# Shaping a minibinder against a DUF3168 protein

The target is a DUF3168 domain-containing protein from an unclassified Symbiopectobacterium, and this sequence may be just one domain of it: MTETDIHPLIAGIANGNVYPYIIPLNSEGEPAISPPWVVFSFVSQLSADVLCGPAETTSSVQFDIYAKTIAQARDIRSAVIAAVSPLAPAHQMLTQEFDTETALYRATAELQFID

The starting design is a 77-residue minibinder: SMTLPEAYEEFLEEHADALKLQKSPEQYASLFYAYLKRLGRERGVPSLEKVSIANVQKFVKDEKNKERYRRVVERVR

This is the structural model for those sequences.
């Protein structure tokens, strides 16, 4: 599983502001787009090679939603989770916080995908 | 030690699938910048870690480097 398996499912969320790993930055090193936006990252990928069986890959993908309000961030996170549900993710971990670097709320979902 | 062009070659190969989603130099310059920060930390190459985003943007917008991007990202799978 790679970035091209995830992005098509969520590409329309947050007015199309969906990027792998990092949003576009301007020459000052600041966000080149306005919130809200979604960043997704493959934070780990584990292949289980067994002695005599086929390999199974578990991908942990983190979705970070940045928005000016926590309610908006949570609503967009819910939309992301619904959009990736056809891939049957397991083990959902949800957190939320205020990100002092961006001065935005961040709602996070970490999901596991087995393929 | 590793030079910026050498780091760029590794970056393109390692991130080919993500780069299909970030086709403009402005978009993948940001990704390469993040890669350089990580690479400098993990391999102890401070010169790569210290490269500014402005210099990264200038580097990837050079026509030679745009051509390298296209050759790697548009390569048949």
């Amino acid at each position: 599983m790679t970035e091209t398996d995830i992005h098509p499912l969520i590409a329309g969320i947050a007015n199309g502001n969906v990027y792998p790993y990092i949003i576009p930055l301007n020459s000052e090193g600041e966000p080149a787009i306005s919130p809200p936006w979604v960043v997704f990252s493959f934070v780990s990928q584990l292949s289980a090679d067994v002695l005599c069986g086929p390999a199974e890959t578990t991908s942990s993908v983190q979705f970070d939603i940045y928005a000016k309000t926590i309610a908006q961030a949570r609503d967009i996170r819910s939309a992301v989770i619904a959009a990736v549900s056809p891939l049957a993710p397991a083990h959902q971990m949800l957190t939320q916080e205020f990100d002092t670097e961006t001065a935005l709320y961040r709602a996070t979902a970490e999901l596991q995908f087995i393929d | 030690s590793m030079t910026l062009p050498e780091a760029y070659e590794e970056f393109l190969e390692e991130h080919a699938d993500a780069l299909k989603l970030q086709k403009s130099p402005e978009q993948y310059a940001s990704l390469f910048y993040a890669y350089l920060k990580r690479l400098g930390r993990e391999r102890g190459v401070p010169s790569l870690e210290k490269v500014s985003i402005a210099n990264v943007q200038k580097f990837v917008k050079d026509e030679k480097n745009k051509e390298r991007y296209r050759r790697v990202v548009e390569r048949v799978r």

The site has two neighboring parts. One combines the target's Thr2, the helical residues Glu3, Thr4 and His7, and Pro20 on a strand. It faces the end of the binder's first helix and the loop that follows. The other is a target loop running from Tyr21 through Ser27, which meets the binder's second and fourth helices.

All structures here are computed, and every statement about binding is a prediction drawn from a modeled interface, with nothing measured. Each trial makes one mutation in the running best and is compared with it.

## Trial 1: Lys20Pro

Lys20Pro is expected to reduce affinity. The binder's Lys20, in helix 1, rests against target Thr4, and with proline the complex can no longer be placed reliably. Proline lacks both lysine's reach and a backbone NH, so it may disturb the helix as well as the contact.

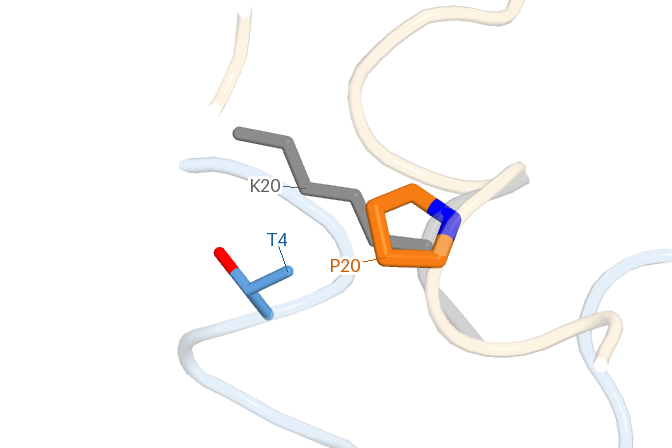
Binder Lys20Pro beside target Thr4, with the old side chain in gray, the new one in orange and the target in blue. Each close-up shows one of several predicted models, with close polar atoms joined by dashes; some don't hold up in repeat predictions, and the text doesn't count them.

## Trial 2: Leu21Tyr

Leu21Tyr brings a predicted gain and becomes the running best. In the binder's loop, leucine touches target Glu3, Thr4, His7 and Pro20. Tyrosine keeps Thr4 and His7, gives up Glu3 and Pro20, and reaches Pro8. Binder Asp17 also gains a hydrogen bond to target Thr2 and a contact with Thr4. A broad aromatic ring plausibly suits the histidine and proline rings along this target helix.

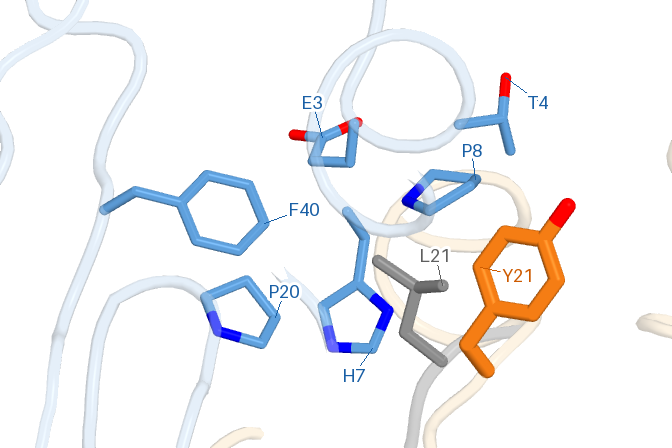
Binder Leu21Tyr with target Glu3, Thr4, His7, Pro8, Pro20 and Phe40.

## Trial 3: Asp17Glu

With Asp17Glu, predicted affinity decreases sharply. Asp17, in binder helix 1, hydrogen bonds to target Thr2 and lies against Thr2 and Thr4, close to the similarly charged Glu3. The glutamate variant has no dependable binding geometry. Since the charge is unchanged, the extra methylene may carry the carboxylate past its partner or toward Glu3.

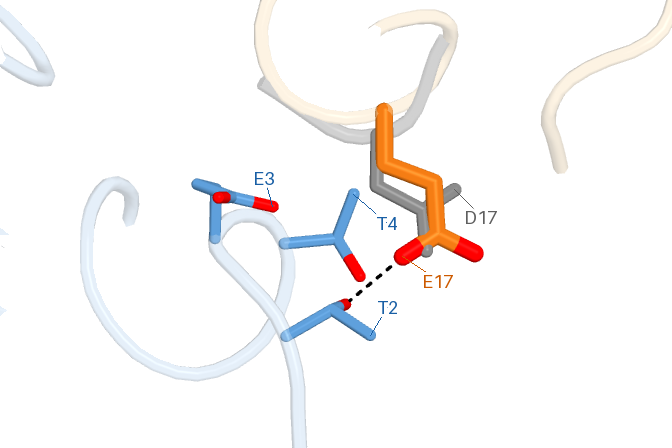
Binder Asp17Glu with target Thr2, Glu3 and Thr4.

## Trial 4: Ile53Met

Ile53Met produces a large predicted loss. Isoleucine in binder helix 4 sits against target Ser27, whereas methionine leaves the binder's placement uncertain. Both are hydrophobic, which suggests that isoleucine's compact, branched shape matters.

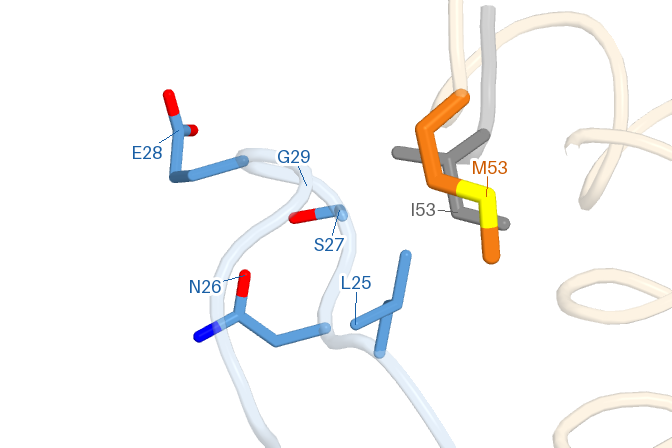
Binder Ile53Met beside the target loop from Leu25 to Gly29.

## Trial 5: Gln27Met

Predicted binding is greatly reduced by Gln27Met. In the running best, Gln27 of binder helix 2 lies against target Tyr19 and Pro24, and no convincing complex emerges with methionine. The side chains are similar in length, so the polar amide may matter, although it shows no hydrogen bond to the target.

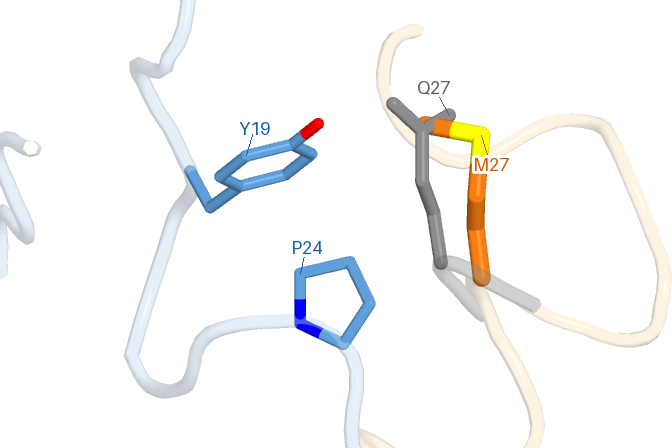
Binder Gln27Met with target Tyr19 and Pro24.

## Trial 6: Ile53His

Ile53His is expected to reduce affinity substantially. The model no longer settles on a bound arrangement. A flat, polar imidazole is probably a poor replacement for the branched hydrocarbon that meets target Ser27.

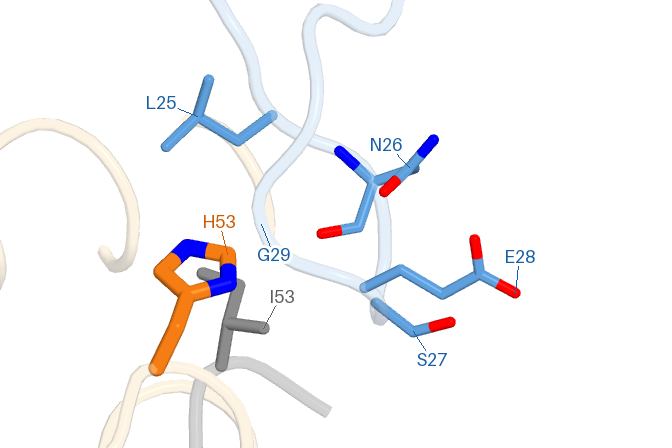
Binder Ile53His with target Leu25, Asn26, Ser27, Glu28 and Gly29.

## Trial 7: Ser30Tyr

Ser30Tyr gives a predicted loss. Serine in binder helix 2 touches target Pro24 and hydrogen bonds to the backbone of Leu25. Tyrosine only leans on Leu25, and the binder shifts.

Binder Ala18 trades target Pro20 for target Tyr21, binder Tyr21 trades Pro8 for Pro20, and binder Lys20 leaves Thr4. A new hydrogen bond from binder Gln22 to the Pro20 backbone evidently does not compensate. The ring seems too large for a spot where a short hydroxyl side chain can approach the target's backbone.

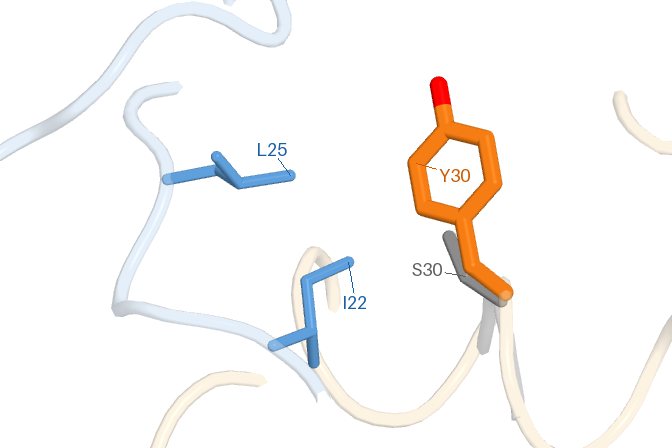
Binder Ser30Tyr with target Ile22 and Leu25, the old binder laid onto the new pose.

## Trial 8: Leu31Trp

Predicted affinity decreases steeply with Leu31Trp. Leucine, in binder helix 2, nestles against target Tyr21 and Ile22, while tryptophan yields no trustworthy placement. This hydrophobic patch may already be filled here, leaving no room for an indole.

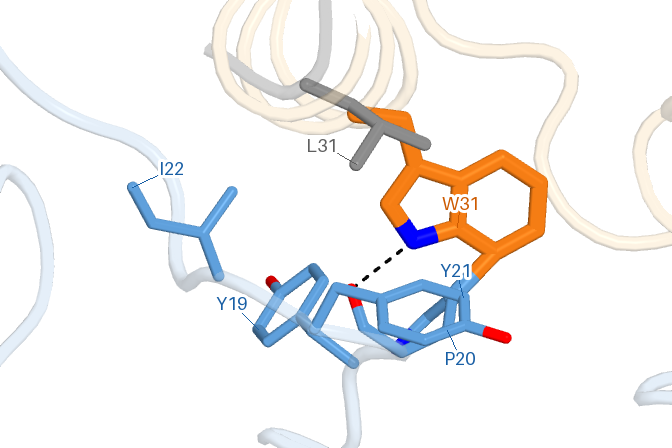
Binder Leu31Trp with target Tyr19, Pro20, Tyr21 and Ile22.

## Trial 9: Ile53Gln

Ile53Gln leads to a large predicted loss. Glutamine could in principle hydrogen bond with target Ser27, which isoleucine simply touches, but no reliable complex forms in the model. A flexible polar chain apparently cannot stand in for isoleucine's shape.

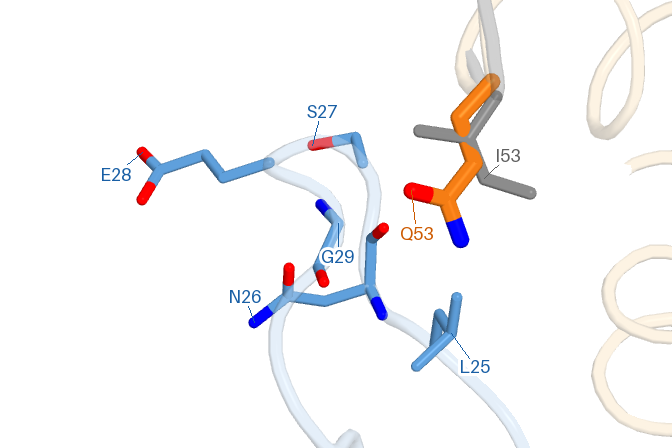
Binder Ile53Gln, laid onto the earlier design's pose, beside target Leu25 through Gly29.

## Trial 10: Ala34Trp

Ala34Trp is expected to enhance affinity, and it joins Leu21Tyr in the running best. Alanine in binder helix 2 only grazes target Ile22, whereas tryptophan covers both Ile22 and target Tyr21. Binder Leu31 gives up Ile22, and binder Gln27 loses target Tyr19.

Position 34 lies about one helical turn from position 31 and faces the same patch. The likely difference is space: here the indole replaces a tiny side chain and can bury hydrophobic surface that alanine leaves open.

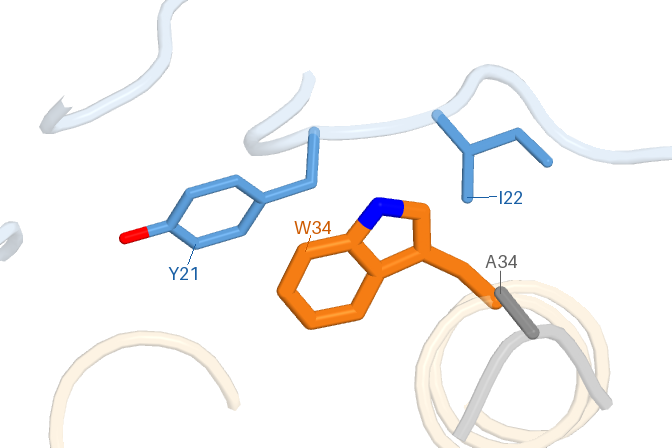
Binder Ala34Trp with target Tyr21 and Ile22.

## Trial 11: Ile53Phe

With Ile53Phe, predicted binding is strongly reduced. Isoleucine's contact with target Ser27 gives way to an uncertain docking. Phenylalanine keeps the position hydrophobic, but its wide ring may not fit beside this loop.

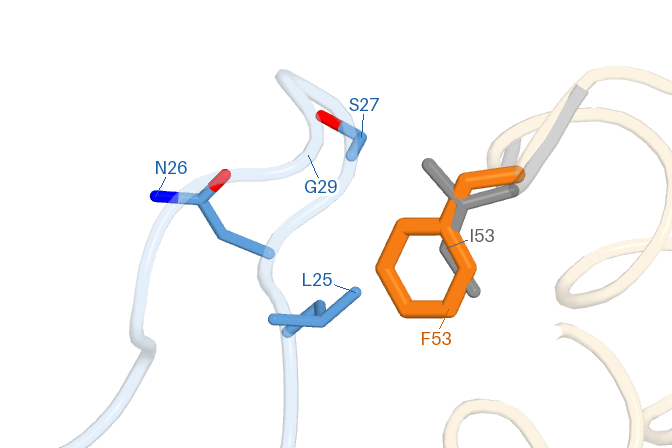
Binder Ile53Phe, laid onto the earlier design's pose, with target Leu25, Asn26, Ser27 and Gly29.

## Trial 12: Tyr21His

Tyr21His causes a large predicted loss. The binder's tyrosine spans target Thr4, His7 and Pro8, and the histidine variant finds no dependable fit. Aromaticity alone seems insufficient, perhaps because imidazole is smaller and more polar.

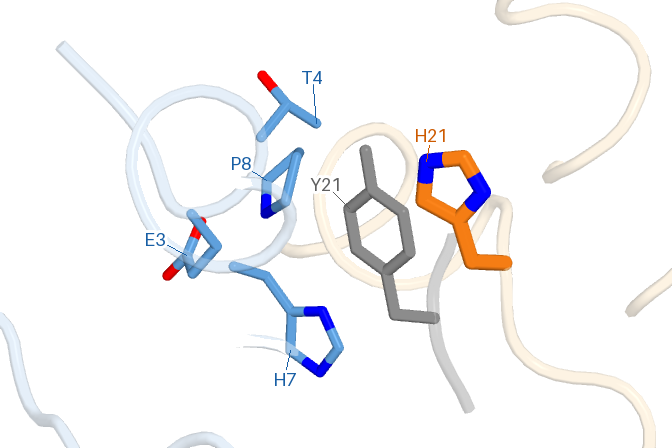
Binder Tyr21His, laid onto the earlier design's pose, with target Glu3, Thr4, His7 and Pro8.

## Trial 13: Tyr21Asn

Tyr21Asn is expected to reduce affinity severely. Without the ring against target Thr4, His7 and Pro8, the binder cannot be positioned with confidence. Leucine does support a modeled complex, so this position appears to need nonpolar surface, which tyrosine supplies most effectively.

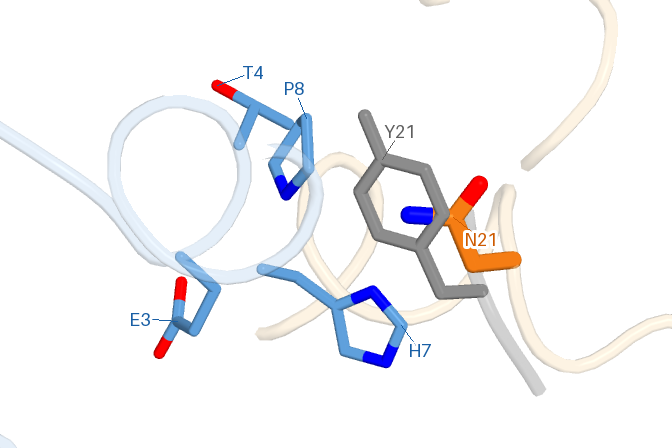
Binder Tyr21Asn, laid onto the earlier design's pose, with target Glu3, Thr4, His7 and Pro8.

## Trial 14: Ile53Tyr

Predicted affinity decreases markedly with Ile53Tyr. Tyrosine loses target Ser27 and finds no lasting partner. Binder Ser30 and Tyr33 lose their hydrogen bond and packing, respectively, with target Leu25, and binder Trp34 leaves target Tyr21. Although binder Tyr21 picks up target Glu3, the pattern suggests a loosened hold along the target loop.

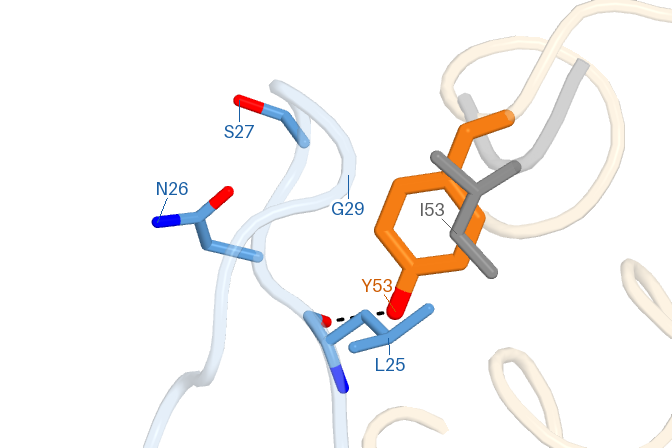
Binder Ile53Tyr with target Leu25, Asn26, Ser27 and Gly29.

## Trial 15: Ile53Leu

Ile53Leu also gives a large predicted loss. Leucine touches target Leu25 in place of Ser27. Binder Tyr33 loses Leu25 and binder Trp34 loses target Tyr21, while binder Gln27 gains Pro24. Leucine is an isomer of isoleucine, so this is the clearest hint that the location of the branch matters, beyond size or hydrophobicity.

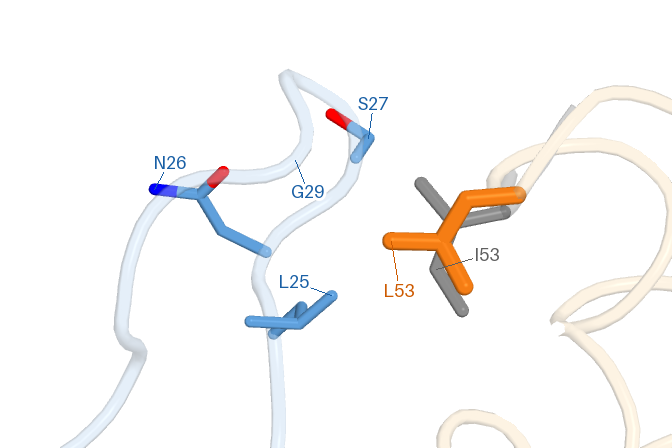
Binder Ile53Leu with target Leu25, Asn26, Ser27 and Gly29.

## Trial 16: Ile53Arg

Predicted binding is heavily reduced with Ile53Arg. No credible bound arrangement replaces the one in which isoleucine meets target Ser27. Long, flexible and charged, arginine presumably lacks the compact shape that this position favors.

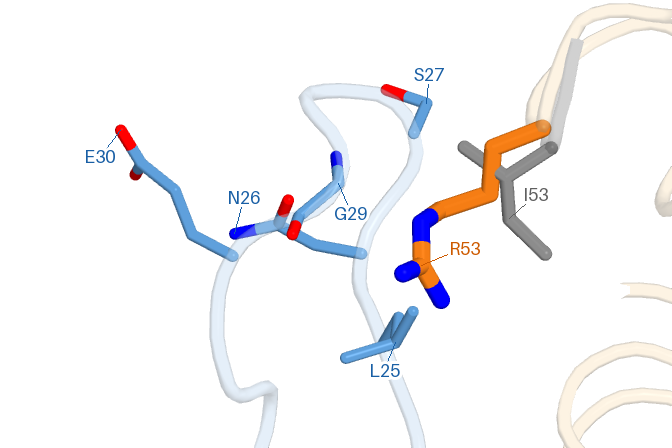
Binder Ile53Arg, laid onto the earlier design's pose, with target Leu25, Asn26, Ser27, Gly29 and Glu30.

## Trial 17: Gln57Thr

Predicted affinity increases with Gln57Thr, which is carried into the running best. Glutamine in binder helix 4 hydrogen bonds to the backbone of target Leu25, while threonine makes no persistent contact with the target. Binder Gln27 regains target Tyr19.

These contacts do not fully explain the result. The shorter side chain may let the rest of the interface settle, and a modeled hydrogen bond is evidently not always worth keeping.

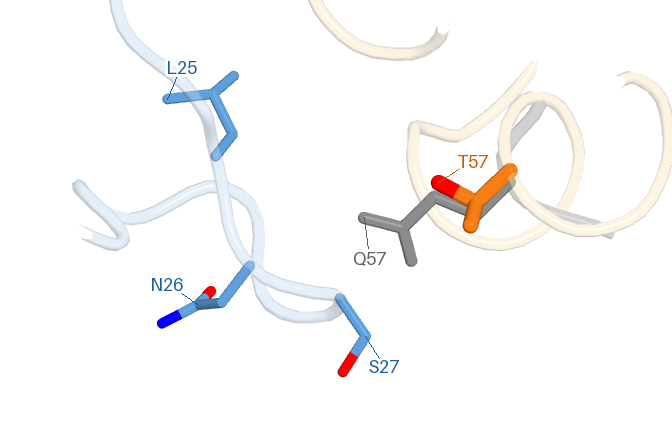
Binder Gln57Thr with target Leu25, Asn26 and Ser27.

## Trial 18: Gln27Val

Gln27Val is expected to reduce affinity considerably. The binder's glutamine rests on target Tyr19, and valine leaves the complex poorly defined. Together with the methionine result, this suggests that neither a short nor a long hydrophobic side chain substitutes for glutamine's combination of reach and polarity.

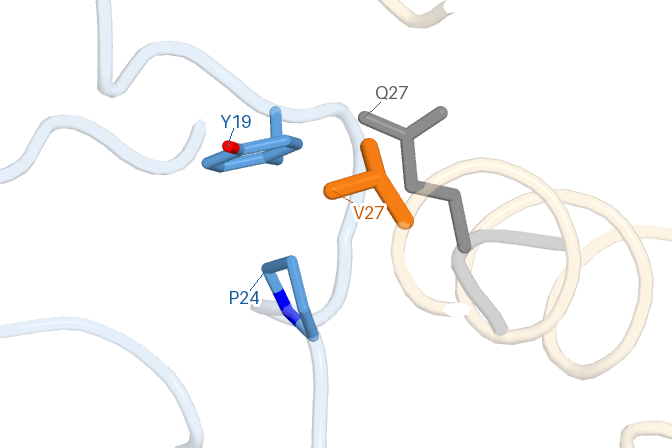
Binder Gln27Val with target Tyr19 and Pro24.

## Trial 19: Gln22Ala

Gln22Ala results in a large predicted loss. Glutamine in the binder's loop lies against target Pro20, a contact that alanine cannot maintain. Binder Lys20 also loses target Thr4, though binder Gln27 gains Pro24. The longer side chain may help seat this loop and its neighbors on the target.

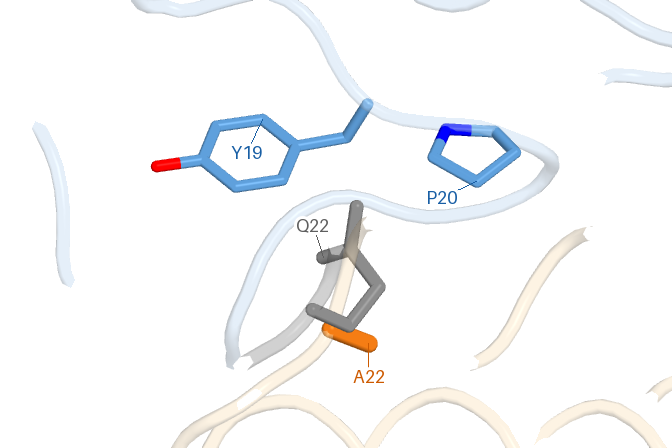
Binder Gln22Ala with target Tyr19 and Pro20.

## The overall best

The best design carries Leu21Tyr, Ala34Trp and Gln57Thr. Its interface is modeled with confidence, and its predicted binding is greatly improved over the start.

Its sequence is: SMTLPEAYEEFLEEHADALKYQKSPEQYASLFYWYLKRLGRERGVPSLEKVSIANVTKFVKDEKNKERYRRVVERVR

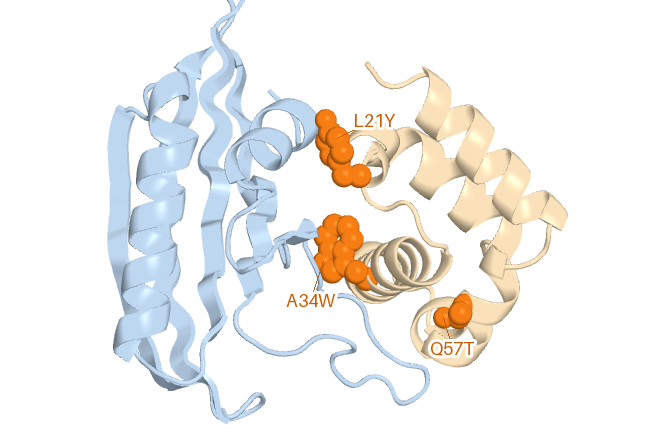
The whole final complex, with the target in pale blue, the binder in pale orange and side chains that differ from the start as orange spheres.

## What this target wants from a binder

The predictions favor large aromatic side chains at two binder positions: Tyr21 against the target's Thr4, His7 and Pro8, and Trp34 against the target's Tyr21 and Ile22. Binder Leu31 and Tyr33 add nonpolar contact with target Tyr21 and Leu25, respectively.

Around these, short polar side chains are preferred for hydrogen bonding, with binder Asp17 reaching target Thr2 and binder Ser30 reaching the Leu25 backbone. The binder's longer Lys20, Gln22 and Gln27 are worth keeping against target Thr4, Pro20 and Tyr19. In helix 4, the models favor isoleucine at 53, beside target Ser27, over every replacement tried, and threonine over glutamine at 57.

The predictions argue against bulky rings at binder positions 30, 31 and 53, smaller polar residues at 21, and hydrophobic replacements at 27. They also disfavor proline at 20 and alanine at 22. Even conservative swaps such as Asp17Glu and Ile53Leu bring large predicted losses, so exact side-chain shape appears to count as much as chemical class.